# Recognition of a bacterial GIY-YIG domain by a helical minibinder

The surface covered by the binder, on a bacterial GIY-YIG catalytic domain-containing protein, combined an alanine-rich helix near the C-terminus, a neighbouring leucine and proline patch, and a proline-rich loop. It was largely nonpolar, with aspartates at its margins. All structures and binding effects described here came from computational prediction, not from experiment.

Target sequence: MTDLDTLDPEAAITALGTATHTLDELTTLPKTAGLYAWWAAPAVLPQLPGPDHPDGENLRLLYVGIASNLRRRIISNHLRRSGSSTLRRTLAGLLLPEQHYRTERTDRVVLIPEDEARLTAWMHTHLRLSWCEHPHPAAVEPAVIGQWAPPLNLDHTSSGAVRDLVHAARTAYNTSA

Starting binder, 63 residues: QNARRSFLRMLIKALARFLAERARSRGSRTRRERRQDEAIIRFLLAMIKIHARQQRRRRRRRQ

Structure prediction before any mutation:
């Protein structure tokens, strides 16, 4: 059911800013459409800015995404395969100096299987996830991104430094193979 | 080859641009922002070192 309240981004912003989950809790992810947000402590990827989680300074926002199936998007795409996740490839690039991830070229640049597993383990250690079920997430996503300006969702308001860092990470990943 | 050389130059330009901006605004930065600035500098320097080493290895293999 689509009504005017469903199109209002405030409910989604509130829900995304509520409790976060560790990645060990993902069996509770619904198979419905919605929005999701990735959070990390300020010391994780400290070169990136991001607004603090509403409950305090121990987490700040890195990325907001949408999906037609939240569970599949998170578990199957973001937590398994660099070939299907721009987020994974950007994280791998940002972490190259510390983690030395190795890639190979098939029809695209992908992490070698050992390093797919290493990146997934890194995400389990360092990231937290929140989500909001929503029947029309694309309708509210621009307002959520506009309000929060997550560093990994580049848009017209992103600073030059953030653009340079994300571009460098993505380019380094794509040229490593 | 030109793409990798172009990328290394882009990294060097990004670092130079960031350092110039940081110098102009140093007095207005919070402690958290200064730590973030330092992390940006460390990241760009590390990426430059990685790609400079890769560039030298590929030149040797072609020769």
């Amino acid at each position: 059911m689509t009504d005017l309240d469903t199109l209002d981004p405030e409910a989604a912003i509130t829900a995304l800013g509520t409790a976060t989950h560790t990645l060990d809790e993902l069996t509770t992810l619904p198979k419905t459409a919605g929005l999701y947000a990735w959070w990390a402590a300020p010391a994780v990827l400290p070169q990136l800015p991001g607004p603090d989680h509403p409950d305090g300074e121990n987490l700040r926002l890195l990325y907001v995404g949408i999906a037609s199936n939240l569970r599949r998007r998170i578990i199957s795409n973001h937590l398994r395969r660099s070939g299907s996740s721009t987020l994974r490839r950007t994280l791998a690039g940002l972490l190259l100096p510390e983690q030395h991830y190795r890639t190979e070229r098939t029809d695209r640049v992908v992490l070698i299987p050992e390093d797919e597993a290493r990146l997934t383990a890194w995400m389990h250690t360092h990231l937290r996830l929140s989500w909001c079920e929503h029947p029309h997430p694309a309708a509210v996503e621009p307002a959520v991104i506009g309000q929060w300006a997550p560093p990994l969702n580049l848009d017209h308001t992103s600073s030059g430094a953030v653009r340079d860092l994300v571009h460098a990470a993505r380019t380094a990943y794509n040229t490593s193979a | 080859q030109n793409a990798r050389r172009s990328f290394l130059r882009m990294l060097i330009k990004a670092l130079a641009r960031f350092l110039a901006e940081r110098a102009r605004s140093r007095g207005s930065r919070t402690r958290r922002e200064r730590r973030q600035d330092e992390a940006i500098i460390r990241f760009l320097l590390a990426m430059i070192k990685i790609h400079a080493r890769q560039q030298r290895r590929r030149r040797r293999r072609r020769q």

The binder's first helix laid Phe7, Met10 and Phe18 along the target's C-terminal helix. Its second presented Gln36, Ile40 and Phe43 to the loop and the nonpolar patch. Binder Arg17 and Arg32 formed salt bridges with target Asp164 and Asp52, respectively.

Every replacement was made in the binder. Each design was built on and compared with the reference, the best sequence up to that point, initially the starting binder.

## Design 1

Consider Phe7Arg, Leu11Asn, Arg32Lys and Ala39Asn, which together worsened predicted binding. Phe7 had covered target Ala168, Thr171 and Ala172, whereas arginine, probably too polar for this patch, found no lasting partner. Lys32 kept the positive charge but not the bridge to target Asp52, and the binder shifted.

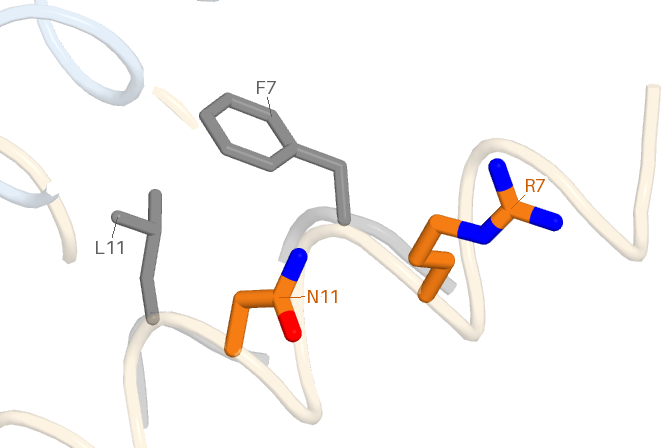
Phe7Arg and Leu11Asn, with the old binder laid onto the new pose; old side chains are gray, new ones orange and target residues blue, though none is close enough to appear here. Here and below, any dashes link polar atoms that lie close in one sampled model; the text follows the consensus of the predictions, so the two can differ.

## Design 2

As a result of Arg4Gln, Phe7His, Ile40Val and Met47Gln, computed affinity fell sharply. Gln4 lacked arginine's hydrogen bond to the backbone of target Thr175, but the other new residues kept their predecessors' partners. Smaller or more polar side chains may have covered the same nonpolar surface less effectively.

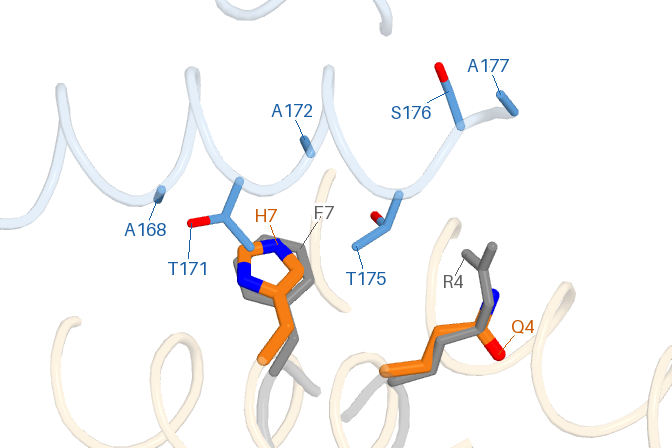
Phe7His and Arg4Gln beside target Ala168, Thr171, Ala172 and Thr175.

## Design 3

Per the model, Met10Arg, Leu11Tyr, Phe43Met and Ala46Glu probably impaired recognition. Met43 lost the aromatic ring's contacts with target Leu94 and Pro97, and Arg10 gave up methionine's hold on target Ala168. A new hydrogen bond from Tyr11 to target Thr171 apparently did not compensate.

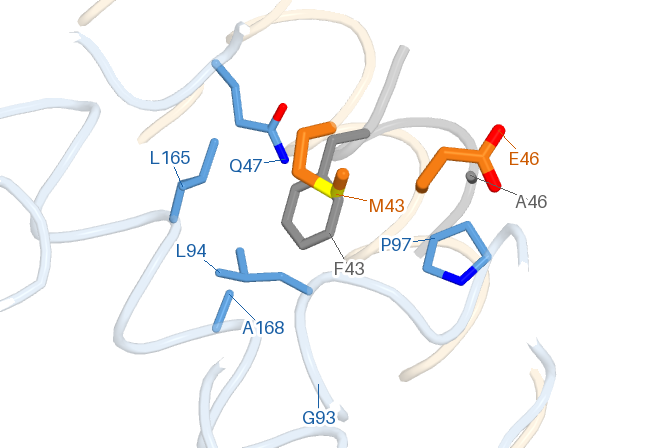
Phe43Met and Ala46Glu near target Gln47, Leu94, Pro97 and Leu165.

## Design 4

The combination of Phe7Ile, Arg32Tyr, Ala46Ile and Arg58Gln made predicted binding much worse. Tyr32 exchanged the salt bridge with target Asp52 for a hydrogen bond to target Arg60, while both isoleucines retained the earlier contacts. The lost charge pair may have contributed, but the contacts did not explain so large a decline.

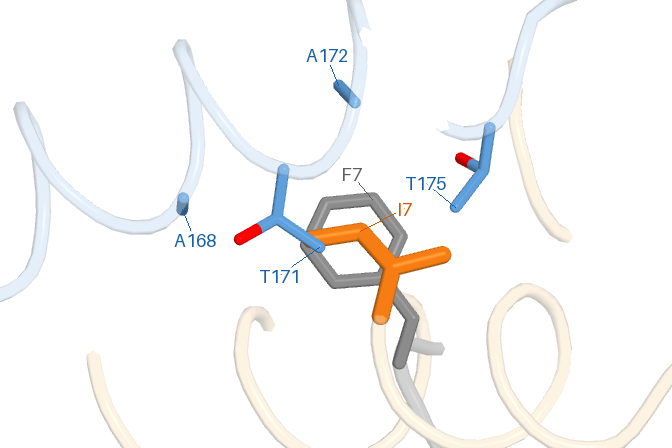
Phe7Ile against target Ala168, Thr171, Ala172 and Thr175.

## Design 5

With Phe7Tyr, Leu11Arg, Ala39Tyr and His51Phe, expected affinity dropped steeply. The binder could not be placed reliably, so its new contacts were unknown. Added bulk or polarity at previously close-fitting positions was one possible cause.

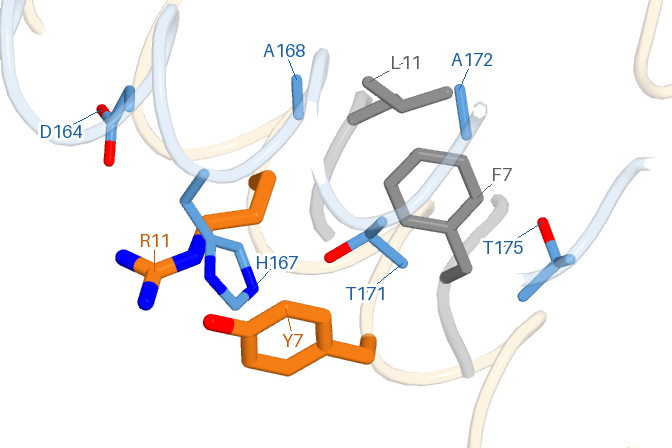
Phe7Tyr and Leu11Arg laid onto the earlier pose, near target Asp164, Ala168 and Thr171.

## Design 6

In the model, Arg32Glu, Ala39Gly, Ile40Glu and Arg58Phe probably weakened recognition. The binder adopted a different pose, in which Glu40 paired with target Arg80 and Arg81. Negative charge plausibly suited neither the old site of Ile40, against target Leu165, nor that of Arg32, opposite target Asp52.

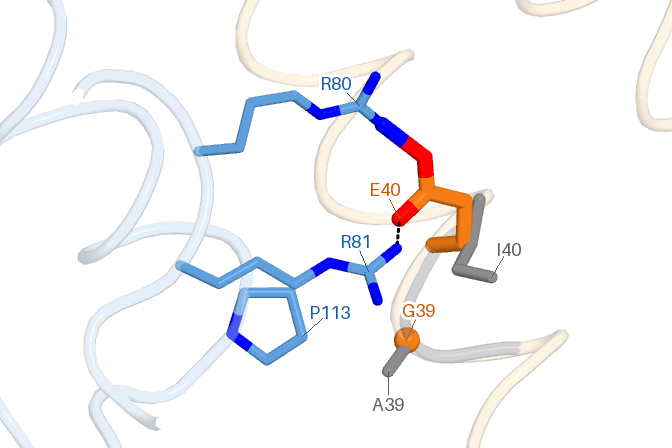
Ile40Glu and Ala39Gly with target Arg80, Arg81 and Pro113, the old binder laid onto the new pose.

## Design 7

Taken together, Arg17His, Phe18Leu, Ala39Ile and Arg58Gln greatly worsened predicted binding. Histidine, shorter than arginine and mostly uncharged, did not sustain the bridge to target Asp164, and Leu18 only grazed target Ala161. Ile39 kept alanine's partners, although neighbouring Gln36 rearranged its contacts with the target loop.

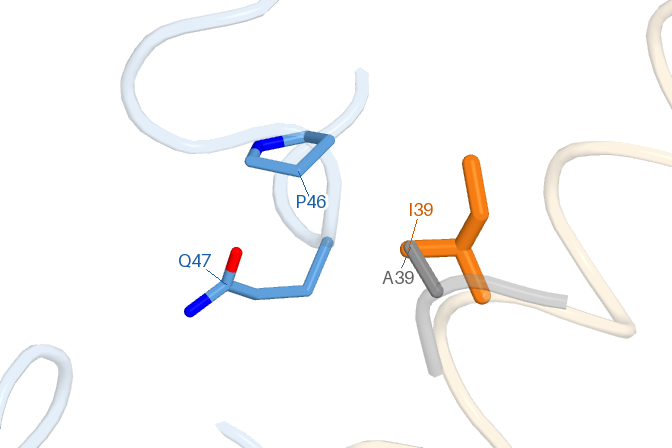
Ala39Ile beside target Pro46 and Gln47.

## Design 8

Following Arg32Gln, Gln36Phe, Ala39Tyr and Phe43Trp, computed affinity decreased markedly. Trp43 reached further than phenylalanine, adding target Ala168 and Ala169 and a hydrogen bond to the backbone of target Leu94. However, the Asp52 bridge vanished, and binder Ile40 and Leu44 left target Leu165. Several large rings introduced at once may have displaced the second helix.

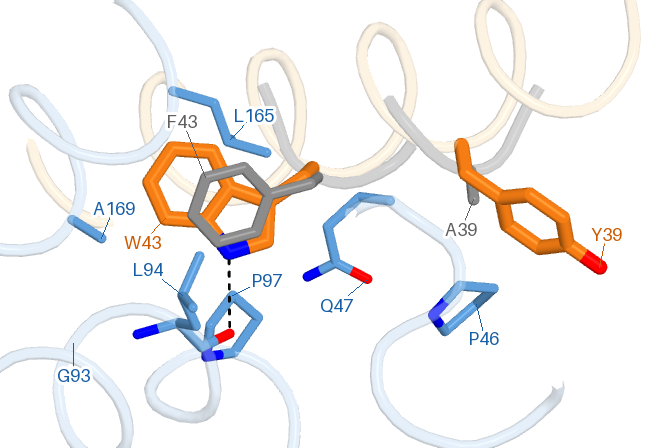
Phe43Trp and Ala39Tyr among target Pro46, Gln47, Leu94, Pro97 and Leu165.

## Design 9

According to the model, Phe7Gly, Ala14Glu, Arg17Gln and Gln36Asp probably impaired recognition. Glycine left the patch around target Ala172 without its ring. Target Asp164 lost its positive partner and gained a like-charged neighbour in Glu14, presumably a repulsive arrangement. The binder shifted, and Asp36 let go of the loop.

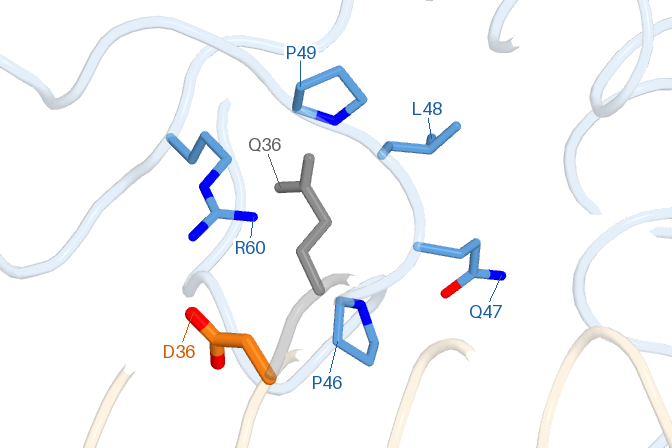
Gln36Asp near target Pro46, Gln47, Pro49 and Arg60.

## Design 10

Consider Arg4Leu, Ala14Leu, Phe43Trp and Ile50His, which together improved predicted binding. Trp43 touched target Gln47, Leu94, Leu165 and Ala169 and again bonded to the Leu94 backbone, as an indole NH can and a phenyl ring cannot. Leu14 rested against target Asp164, His50 made only light contact, and the hydrogen bond from position 4 was lost.

Tryptophan was a plausible contributor, now with both salt bridges intact, but its effect was not isolated. All four replacements passed into the new reference.

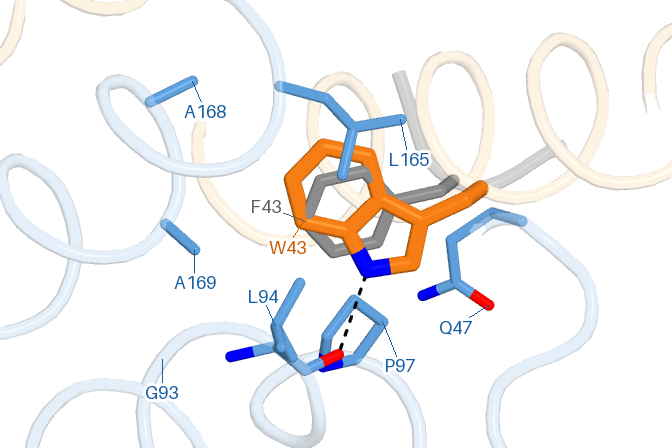
Phe43Trp among target Gln47, Leu94, Pro97, Leu165 and Ala169.

## Design 11

As a result of Phe7Tyr, Ile40Tyr, Trp43Asn and His50Thr, computed affinity fell sharply. No dependable binding geometry emerged. Exchanging the central indole for a small amide probably removed much nonpolar contact, though either tyrosine could also have interfered.

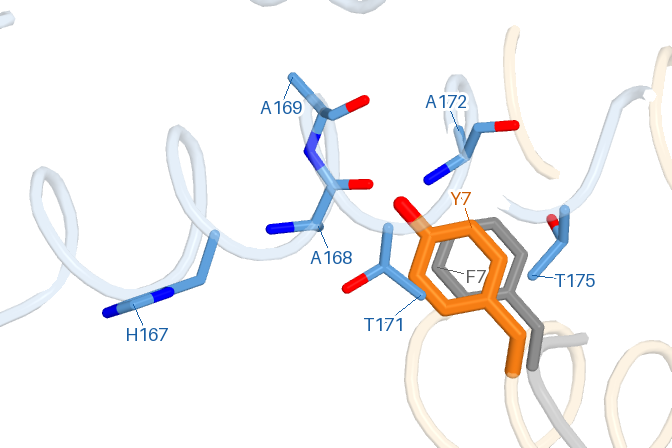
Phe7Tyr laid onto the earlier pose, beside target Ala168, Thr171 and Ala172.

## Design 12

Per the model, Phe7Leu, Arg17Gln, Ala39Glu and Ile40Leu probably left recognition about intact. Leu7 traded target Ala168 for Thr175 while keeping Thr171 and Ala172, and Leu40 still met target Leu165. Gln17 lost the Asp164 bridge, so that pair was either dispensable here or offset by other changes. The reference was retained.

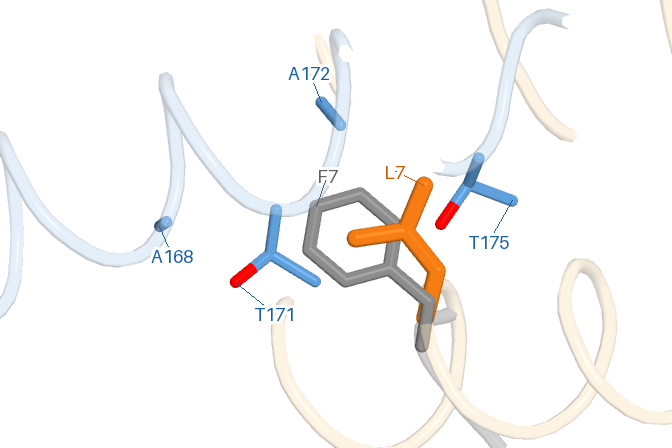
Phe7Leu against target Ala168, Thr171, Ala172 and Thr175.

## Design 13

The set Arg32Gln, Gln36Arg, Ala39Asn and His50Gln worsened predicted binding. Arg36 lay more broadly along the target loop, from Gln47 to Pro49, but neutral Gln32 no longer engaged target Asp52. Nearby positive charge apparently did not substitute for the salt bridge itself.

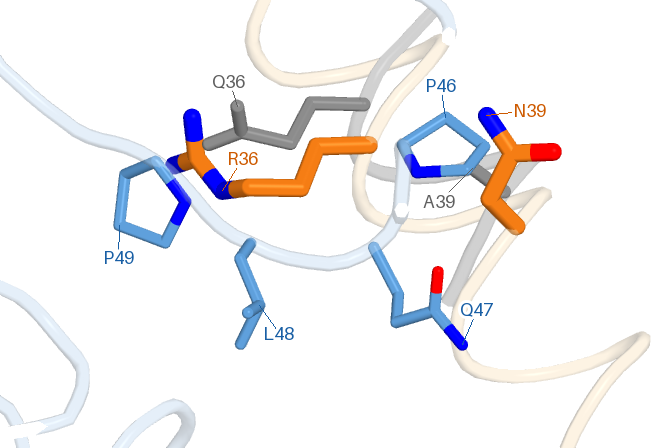
Gln36Arg and Ala39Asn along target Pro46, Gln47, Leu48 and Pro49.

## Design 14

With Arg22Asn, Gln36His, Ala46Ser and His50Thr, expected affinity decreased. His36 added a hydrogen bond to the backbone of target Pro46, while positions 22 and 50 lost only faint contacts. Serine put a hydroxyl against nonpolar target Pro97, a possible cost, but the contacts offered no clear explanation.

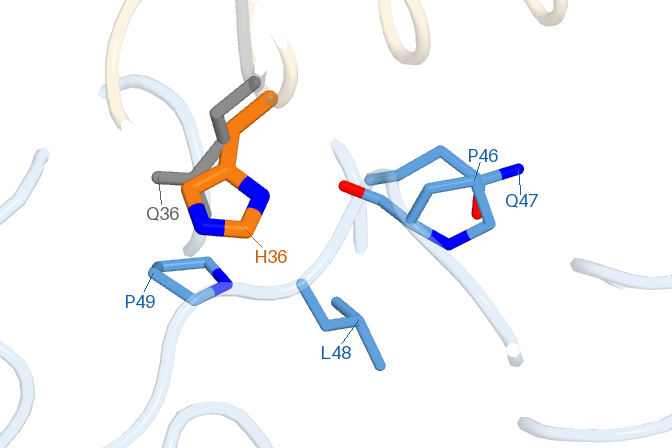
Gln36His beside target Pro46, Gln47, Leu48 and Pro49.

## Design 15

In the model, Leu11Lys, Arg17Leu, Phe18Met and Arg22Gln probably impaired recognition severely. None of the new side chains held on to the target. The Asp164 bridge and the ring contact with target Ala161 disappeared together, which probably loosened this end of the first helix.

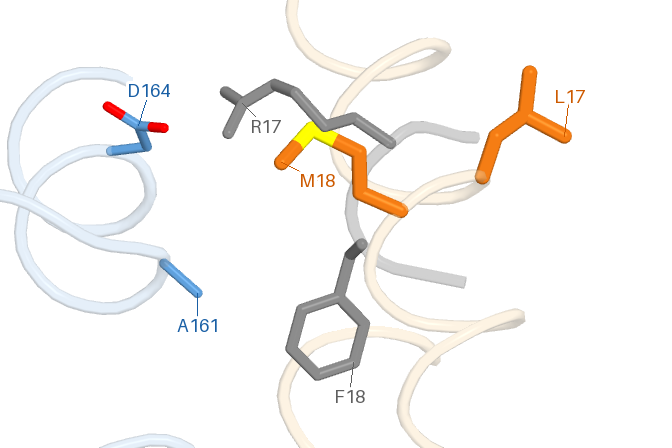
Phe18Met and Arg17Leu opposite target Ala161 and Asp164.

## Design 16

Consider Phe7Trp, Leu11Ile, Arg17Gln and His50Leu, which together worsened predicted binding. Trp7 hydrogen-bonded to target Thr175, and Ile11 and Leu50 settled against target Ala168 and Leu96, respectively. These gains seemed insufficient when, again, the Asp164 bridge and the contact between Phe18 and target Ala161 were both lost.

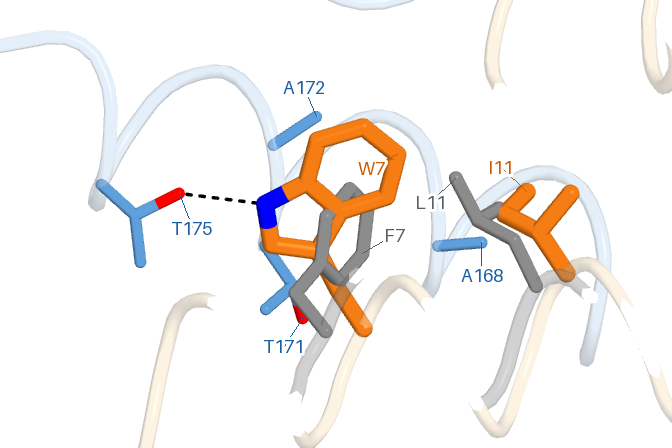
Phe7Trp and Leu11Ile beside target Ala168, Thr171, Ala172 and Thr175.

## Design 17

Following Phe7Tyr, Arg17His, Ala39Trp and Trp43Leu, computed affinity dropped steeply. Leu43 kept target Gln47 and Leu165 but lost Leu94, its backbone hydrogen bond and Ala169, suggesting that leucine was too small for the site. His17 left target Asp164 unpaired, while Tyr7 gained a hydrogen bond to the backbone of target Ala168.

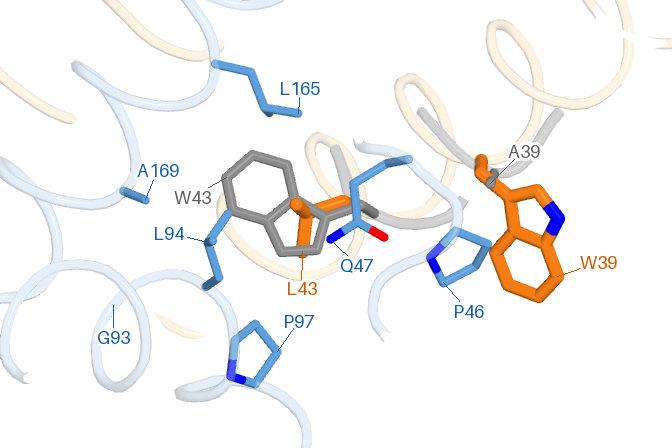
Trp43Leu and Ala39Trp among target Pro46, Gln47, Leu94, Leu165 and Ala169.

## Design 18

According to the model, Phe7Leu, Arg22Ala, Gln36Ile and Ile40Met probably enhanced recognition. Leu7 again covered target Thr171, Ala172 and Thr175, and Ile36 offered target Pro49 a wholly nonpolar partner. The longer, flexible Met40 added target Val162 to its contacts with Gln47 and Leu165, while Ala22 surrendered only a glancing touch.

Closer nonpolar fit with both salt bridges preserved was a reasonable explanation, though no single replacement could be credited. All four were carried forward in the new reference.

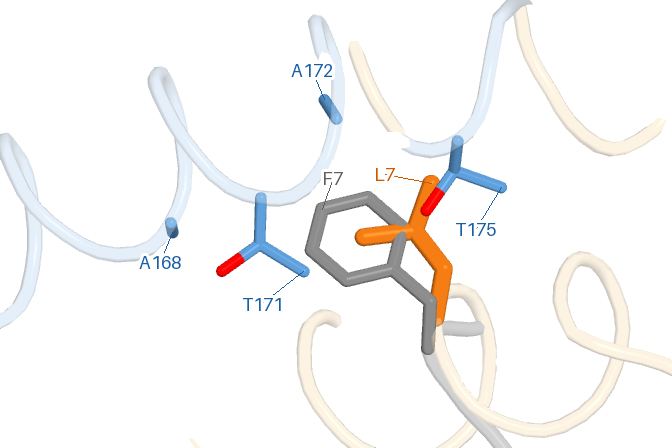
Phe7Leu beside target Ala168, Thr171, Ala172 and Thr175.

## Design 19

The combination of Met10Ile, Arg17Lys, Phe18Met and Ile36Ser worsened predicted binding. Lys17 preserved the Asp164 bridge, and Ser36 still met target Pro49. However, Ile10 only brushed target Ala168 and Thr171, and Met18 lost target Leu165 and most of its contact with Ala161. The charge pair alone apparently could not make up for thinner packing.

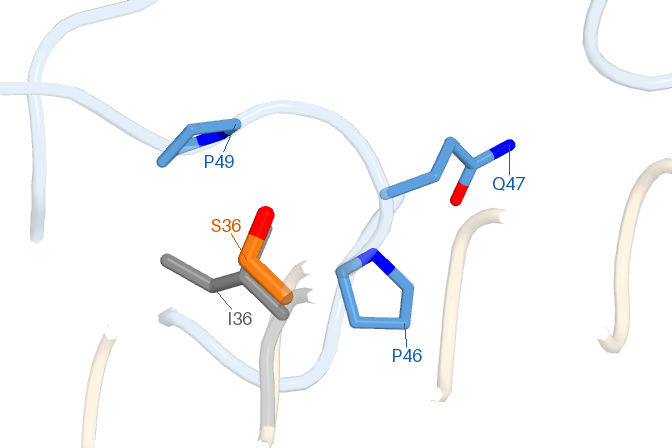
Ile36Ser near target Pro46, Gln47 and Pro49.

## The resulting binder

Design 18 was the best overall, predicted to bind far better than the start and with a confidently modelled interface. It carried Arg4Leu, Phe7Leu, Ala14Leu, Arg22Ala, Gln36Ile, Ile40Met, Phe43Trp and Ile50His.

Final sequence: QNALRSLLRMLIKLLARFLAEAARSRGSRTRRERRIDEAMIRWLLAMIKHHARQQRRRRRRRQ

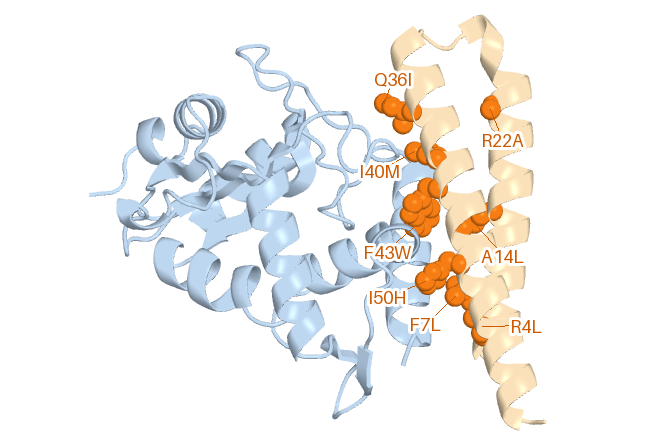
The final complex, with the target pale blue, the binder pale orange and side chains that differ from the start as orange spheres.

## What the target asked of a binder

The predictions favored a nonpolar centre, with the caveat that replacements were always tested in groups. Binder Trp43 lay against target Leu94, Leu165 and Ala169 and bonded to the Leu94 backbone, while Met40 reached target Val162. Along the target's C-terminal helix, the preferred binder residues were leucine at 7, methionine at 10 and phenylalanine at 18. Binder Ile36 and a small Ala39 met the loop, and Ala46, Met47 and His50 covered target Pro97. In the final model, His50 also hydrogen-bonded to target His100.

At the margins, the predictions favored binder Arg32 opposite target Asp52 and, less strictly, Arg17 opposite target Asp164. They disfavored designs with smaller residues at 43, polar residues or glycine at 7, aromatic rings at 39, loss of Phe18, or acidic residues facing the target's aspartates. Added hydrogen bonds did not reliably improve predicted binding when nonpolar contacts or salt bridges were lost alongside them.